Nanobody replacements against a YceI family protein

The surface that the nanobody covered on the YceI family protein from Exilibacterium tricleocarpae consisted of several strands and neighbouring loops, including an alanine-rich stretch near the N-terminus. All structures and binding effects described here were computed, and none was measured.

Target sequence: MKASWIKRICAMVALVATAGTAAADWQLDPSQSALYFASVKSDTIGEIHAFKTISGTMTKDGQVELLIDLASVETSIPIRNSRMKDMLFEVAKFPQARVSAKVDYPRFNQLGAGESLTQALSIDLELHDRRQTLQTEVQAVKLAGDRILVTAVRPILLNTGDFGLTEGVEKLRAIVQLPSISPMVPITINLVFARHTAP

Starting nanobody: QVQLQESGGGLVQPGGSLRLSCAASGSIFGILAMGWYRQAPGKQREQVATIRMLGETNYADSVKGRFTISRDNAKNTVYLQMNSLKPEDTAVYYCNAGVILKSGGLVDSWGQGTQVTVSS

This is the structural model for those sequences.
Amino acid sequence: MKASWIKRICAMVALVATAGTAAADWQLDPSQSALYFASVKSDTIGEIHAFKTISGTMTKDGQVELLIDLASVETSIPIRNSRMKDMLFEVAKFPQARVSAKVDYPRFNQLGAGESLTQALSIDLELHDRRQTLQTEVQAVKLAGDRILVTAVRPILLNTGDFGLTEGVEKLRAIVQLPSISPMVPITINLVFARHTAP
Amino acid sequence: QVQLQESGGGLVQPGGSLRLSCAASGSIFGILAMGWYRQAPGKQREQVATIRMLGETNYADSVKGRFTISRDNAKNTVYLQMNSLKPEDTAVYYCNAGVILKSGGLVDSWGQGTQVTVSS
């Protein structure tokens, strides 16, 4: 009788203890999150674009991983959306941008509502046919409802030449007969993570 | 909505090699971390190796230098190359992946396991 009770308790503890370490503690809320980037054409004309489909997680070891659907690019001009997908991003070959970063999870997790922190981050970005490490600083703010807002303290600057995008930018420039399109791309992020509830 | 299928297990002599594969299929938006776990008779399941979306790896001390994890994101497949196998490596090996579904849900998926037996 004691042996069967111990087996049942051990079995229940073992089942809980064998949950995968890939289980996320936080998931990105796409409806409250945004990623914008700017382009500059003809030296002086700035335009703001977005990716409408992003997803991501934060695990208890502080690993943050984001997936950006490059086909979701939105420039408010449908032919430009199509051209960016086909000629710039080449989404048939490279459908997603992928982001990885490590945060100080104990600091993030212990925030109370209204509290904030900042952290310098090295972010790994795979975009197109290249992978680069970018340096940035993020602010995290604990929101009501067990959510965390993460923003970049300053715009993230990306050079299209670092990602094999120079040819695609030139194709876009030429097809619309612009004198220039800047290779330097400012990026802003506003990411909301909500506590993940296992299904 | 996600299936993980392991293959490549079997019987091998000490010092031998095996290569495990695990392919993910289903309504997948993206796959985050993938990994291999093992469970020997009478023991709890233990982590063997993990690989993150961009290739960062982690290994259990007992397998460092003998096992190599890799992934092919185009095929949604993770591999475990197991060299210099020892009787202590005998276990059922399970594939694990964190998967974001096309519906937006996050699932922690497991395969059914493949037996690896190292016996002289």

Numbering runs sequentially along each chain, without an antibody scheme. Initially, the binder's CDR1 lay across the strands around target T57 and L67, CDR2 reached toward target D61, R98 and R131, and CDR3 lay by target S55 and H196. Each trial was compared with the reference, the best design up to that point.

A33P, in CDR1, was predicted to make binding much looser. Binder A33 had only grazed target E65, and the variant could not be placed reliably. Proline restricts the backbone and removes its amide hydrogen, which may have distorted the loop.

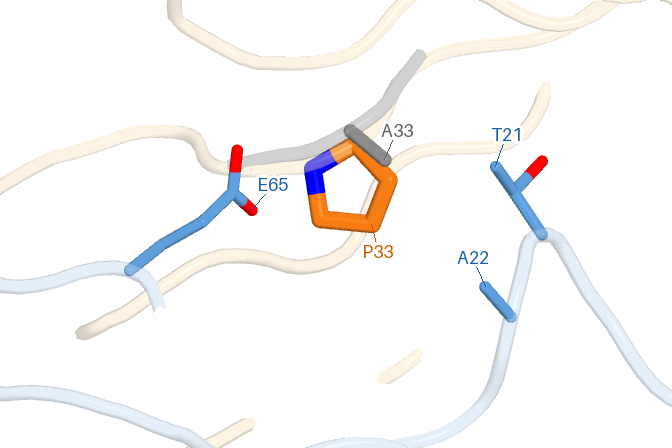
A33P near target T21, A22 and E65, with the old side chain gray, the new one orange and target residues blue. These views use one predicted model apiece and draw its polar contacts as dashes; the discussion ignores those that don't recur across predictions.

With I100E, in CDR3, the modelled association deteriorated sharply. The isoleucine had rested against target S55, whereas the glutamate variant had no dependable binding position. Partly burying a charge in place of a hydrocarbon side chain was probably costly.

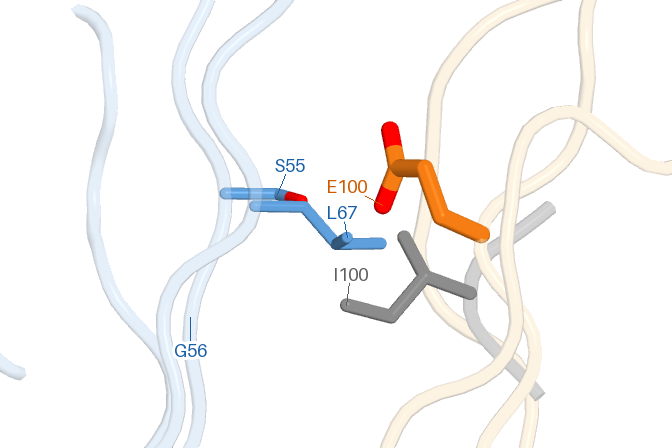
I100E with target S55, G56 and L67.

L54R/L106Q was strongly unfavorable in the prediction. In CDR2, L54 had nestled among target R98, S100, D124, E126 and R131, with a backbone hydrogen bond to R131. In CDR3, L106 had leaned on target T57 and H196. Both nonpolar side chains became polar and the binding geometry became uncertain, but this trial could not separate their effects.

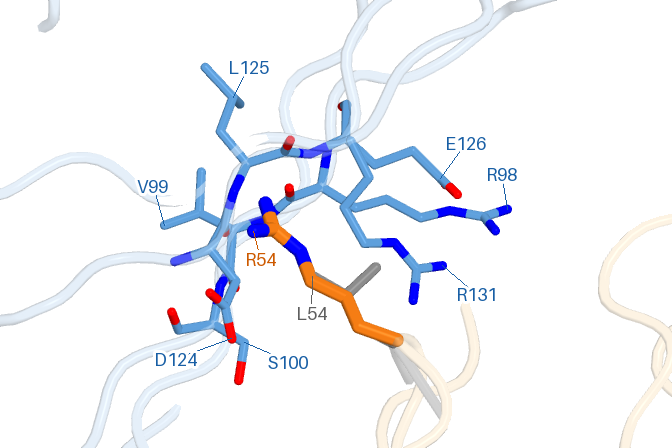
L54R, laid onto the earlier design's pose, among target R98, S100, D124, E126 and R131.

G30D/L54F was expected to bind much more loosely, and gave no trustworthy complex. Binder G30, in CDR1, had just brushed target L67. Aspartate added charge beside that leucine, while phenylalanine put a rigid ring in the site by target R98 and R131. Either could have been responsible.

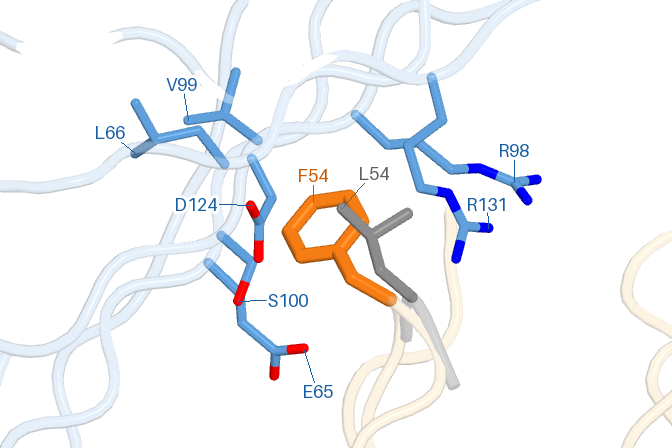
L54F, laid onto the earlier design's pose, near target E65, R98, D124 and R131.

With G30Y/L54F, the predicted association again fell steeply, leaving the binder's placement unresolved. Changing the partner replacement from an acid to an aromatic did not rescue the F54 design. Crowding near target L67, near target R98 or at both sites was plausible.

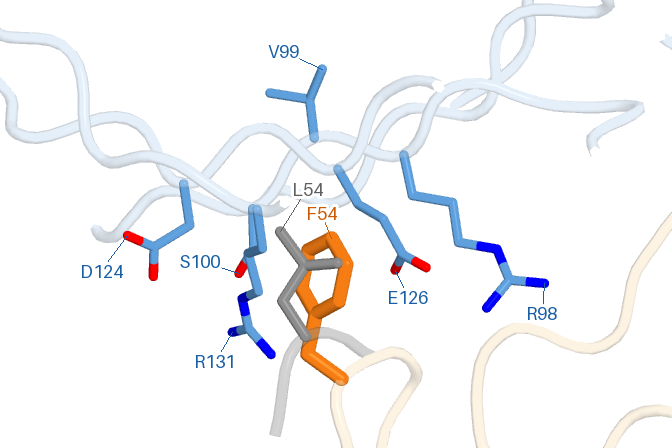
L54F with target R98, S100, D124, E126 and R131.

G98R, in CDR3, was computed to be highly unfavorable. The glycine had made only glancing contact with target A22, and no reliable arrangement emerged with arginine. There may have been too little room for a long, charged side chain beside this target loop.

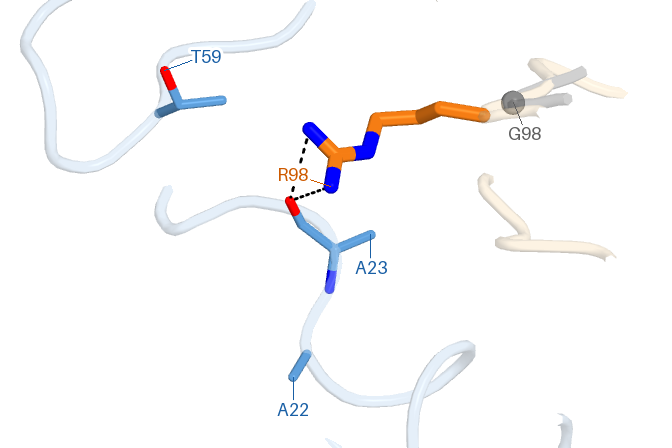
G98R beside target A22, A23 and T59.

L106S was predicted to loosen binding, though less drastically than the preceding replacements. The variant's position on the target was uncertain. Serine was probably too short to cover target T57 and H196 as the leucine had.

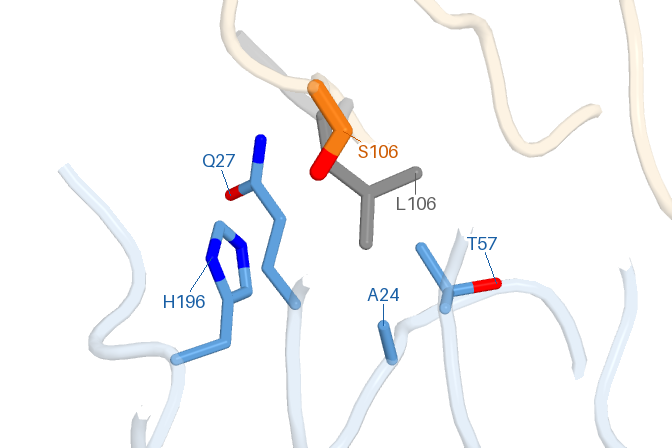
L106S with target A24, Q27, T57 and H196.

With L54R alone, the modelled association deteriorated severely and no credible complex remained. This replacement was therefore sufficient for a large loss without L106Q. Although target D124 and E126 offered negative charge, R98 and R131 bordered the same site, which seemed to suit a compact, neutral leucine better.

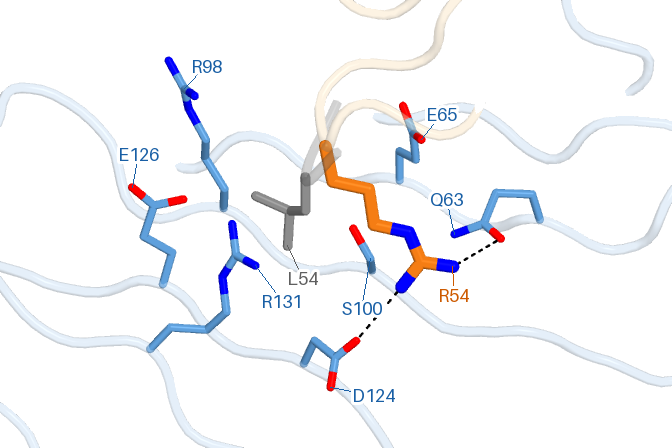
L54R among target R98, D124, E126 and R131.

N96D, in CDR3, had essentially no predicted effect. The asparagine had skimmed target G20, T21 and A22. Aspartate settled against G20 and T21 and hydrogen-bonded to both the backbone and side chain of T21. The cost of drawing a carboxylate out of water may have cancelled those gains, and the starting design remained the reference.

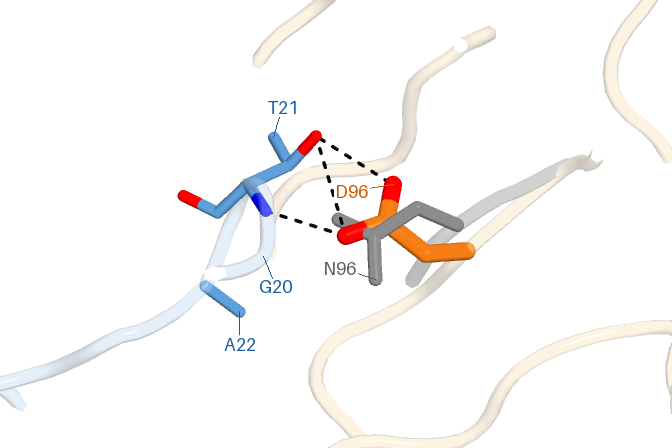
N96D beside target G20, T21 and A22.

G30K was expected to weaken binding greatly. The glycine's faint contact with target L67 gave way to a model with no convincing placement. Like the aspartate and tyrosine tried there in pairs, lysine added a side chain where space or backbone flexibility may have required glycine.

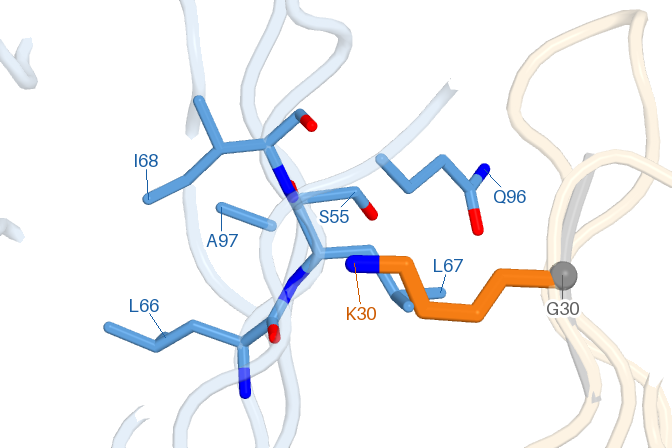
G30K, laid onto the earlier design's pose, near target S55, L67 and Q96.

With L54F/G98F, the computed association dropped heavily and the complex was poorly defined. One ring replaced the leucine by target R98 and R131, and the other replaced the glycine by target A22. Both added bulk, but neither could be blamed individually.

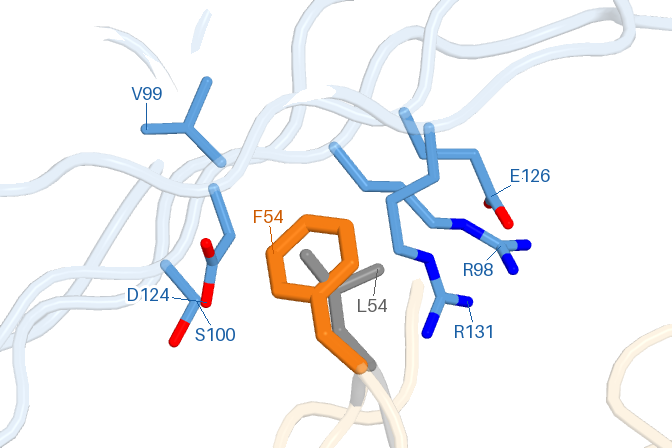
L54F, laid onto the earlier design's pose, with target R98, S100, D124 and R131.

G30K/L54A was markedly unfavorable in the prediction, again without a reliable complex. Alanine would have given up much of the leucine's reach toward target R98 through R131. However, G30K had already caused a large loss alone, so the trial revealed little about alanine itself.

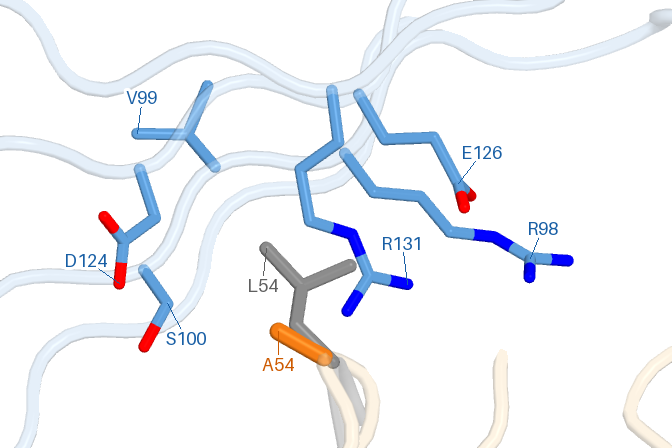
L54A, laid onto the earlier design's pose, with target R98, D124, E126 and R131.

L32F, in CDR1, was predicted to tighten binding. Leucine had touched target T57, E65 and L67, and phenylalanine kept those contacts while extending to S55, G56 and L66. The broad ring probably covered the strands more fully, helped by the absence of a side chain on G56. Elsewhere, binder R52 gained a hydrogen bond to target T59, and binder F29 lost contact with target L67. This design became the reference.

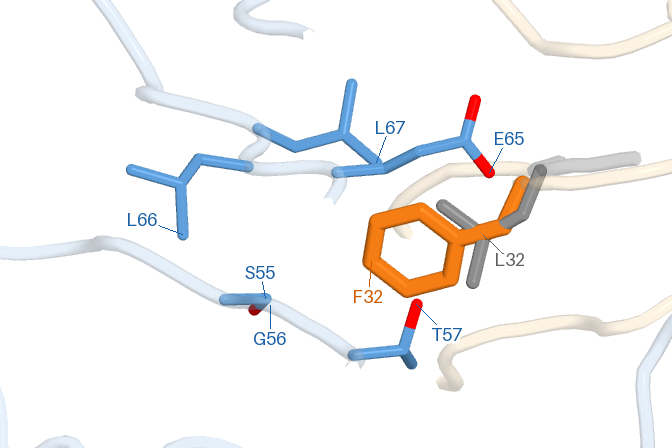
L32F over target S55, G56, T57, E65, L66 and L67.

With I31H, in CDR1, the modelled association deteriorated greatly. Both side chains made only marginal contact with target L67, so local contacts did not explain the loss. Binder R52, however, lost its hydrogen bond to target T59 and its packing and salt bridge with E65, suggesting an indirect shift in the loops.

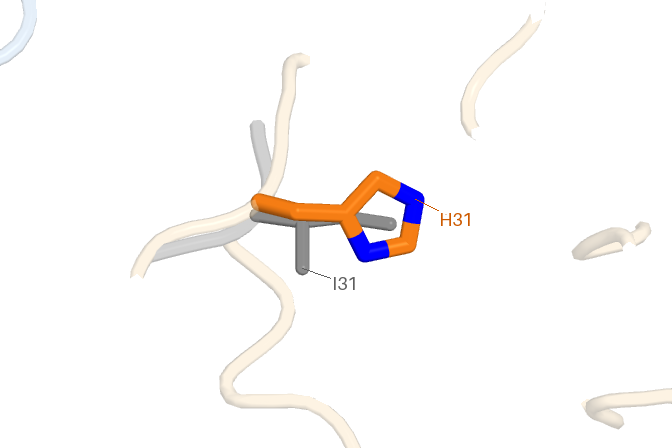
I31H, with no target residue close enough to be drawn.

L106Y was favorable in the prediction. In the reference, leucine lay against target Q27, T57 and H196. Tyrosine kept Q27 and T57 and added a hydrogen bond to the backbone of target A22, as did binder N96. The ring apparently preserved enough packing while extending a polar tip to the loop. L106Y joined L32F in the reference.

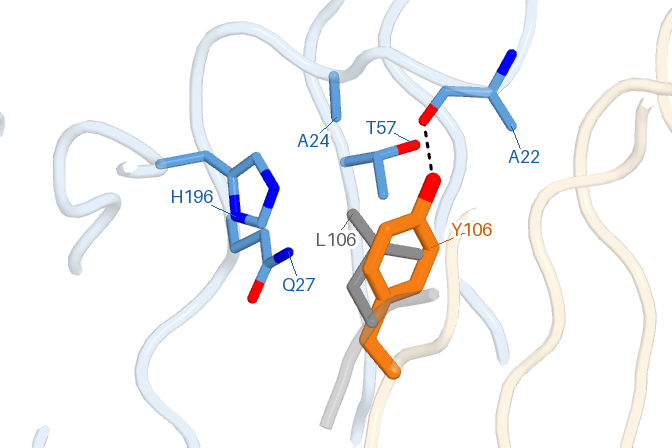
L106Y with target A22, A24, Q27, T57 and H196.

Y106F was expected to bind more loosely than that reference. Phenylalanine contacted target Q27, T57 and H196 but lacked the hydrogen bond to A22. This pointed to a contribution from the hydroxyl, provided it sat on a side chain long enough to reach, unlike the earlier serine. Tyrosine was retained.

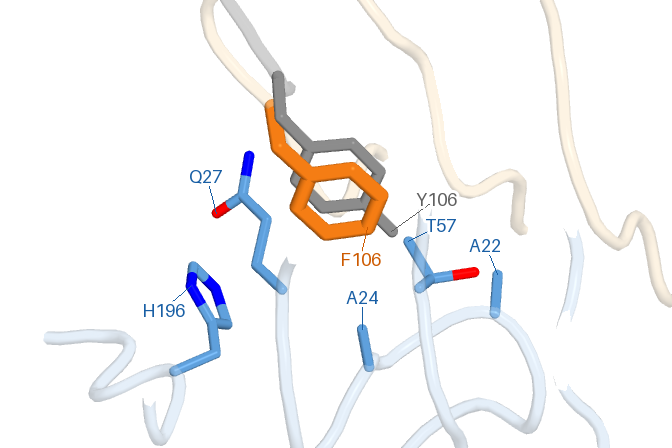
Y106F with target A22, A24, Q27, T57 and H196.

With A33D/L54Y, the computed association worsened drastically and the binder could not be confidently located. Binder A33 had by then rested against target T21, and L54 still occupied the site by target R98 and R131. A buried charge at the first position or an oversized ring at the second could have accounted for the loss.

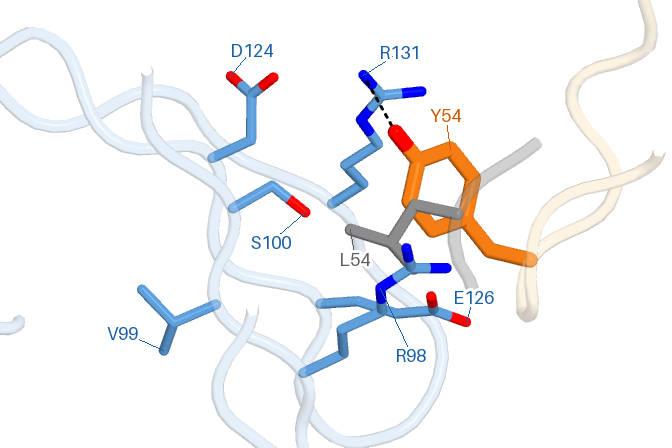
L54Y among target R98, S100, D124, E126 and R131.

G35Q/R52H was predicted to be favorable. In CDR1, glutamine reached target A23, where glycine had made no steady contact. In CDR2, arginine had formed salt bridges with target D61 and E65 and a hydrogen bond to T59. Histidine instead hydrogen-bonded to both acids and sat against T59, Q63 and E65. Binder E56 gained contact with target Q63 but approached the like-charged D124, while binder A33 lost target T21 and framework Y37 lost G20 and T21. The pair was kept, though neither replacement could be credited separately.

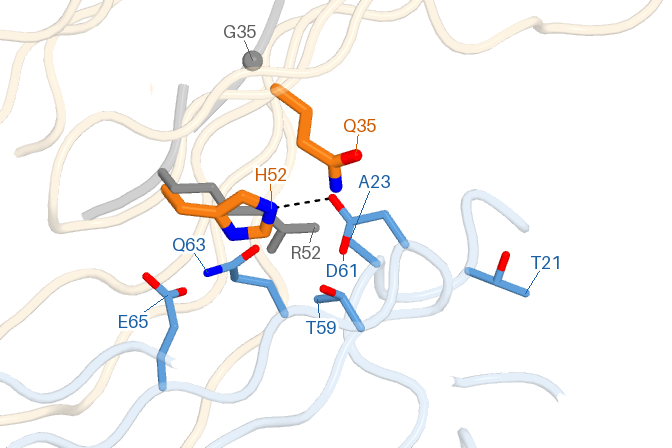
R52H and G35Q with target T21, A23, T59, D61, Q63 and E65.

The best design overall carried L32F/G35Q/R52H/L106Y. It had a confidently modelled interface and was predicted to bind far better than the starting nanobody.

Final nanobody: QVQLQESGGGLVQPGGSLRLSCAASGSIFGIFAMQWYRQAPGKQREQVATIHMLGETNYADSVKGRFTISRDNAKNTVYLQMNSLKPEDTAVYYCNAGVILKSGGYVDSWGQGTQVTVSS

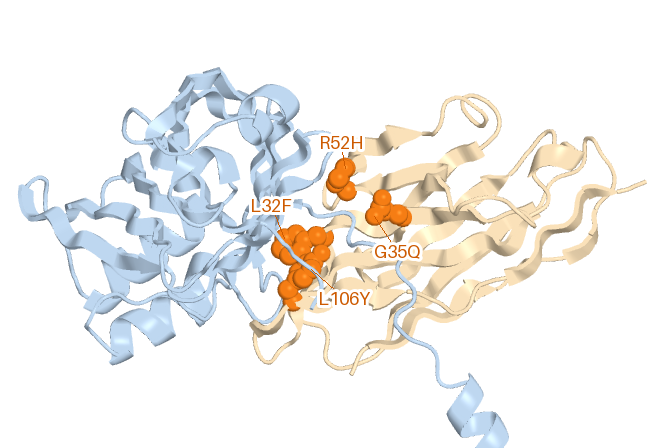
The final complex, with the target pale blue, the binder pale orange and side chains that differ from the start as orange spheres.

Against this target, the predictions favored a broad aromatic side chain at binder position 32 over the strands bearing target G56 and L67, leucine at 54 between target R98 and R131, and nonpolar isoleucine at 100 against target S55. Tyrosine was preferred at 106, although in the final model it lay against target Q27, T57 and H196, and the hydrogen bond to A22 came from binder D108. Binder H52, by target D61 and E65, was favored together with Q35, by target A23. Binder F29 and M53 supplied packing and backbone hydrogen bonds to target Q96 and E65 respectively, and framework W110 covered target G20, but none of these was varied.

The predictions also favored keeping binder G30, I31, A33 and G98, despite their sparse contacts. They argued against lysine at 30, histidine at 31, proline at 33, arginine at 54 or 98, glutamate at 100, and serine or phenylalanine at 106. Aromatics at 54 were disfavored only in combination with other replacements, and extra hydrogen bonds from aspartate at 96 brought no predicted benefit.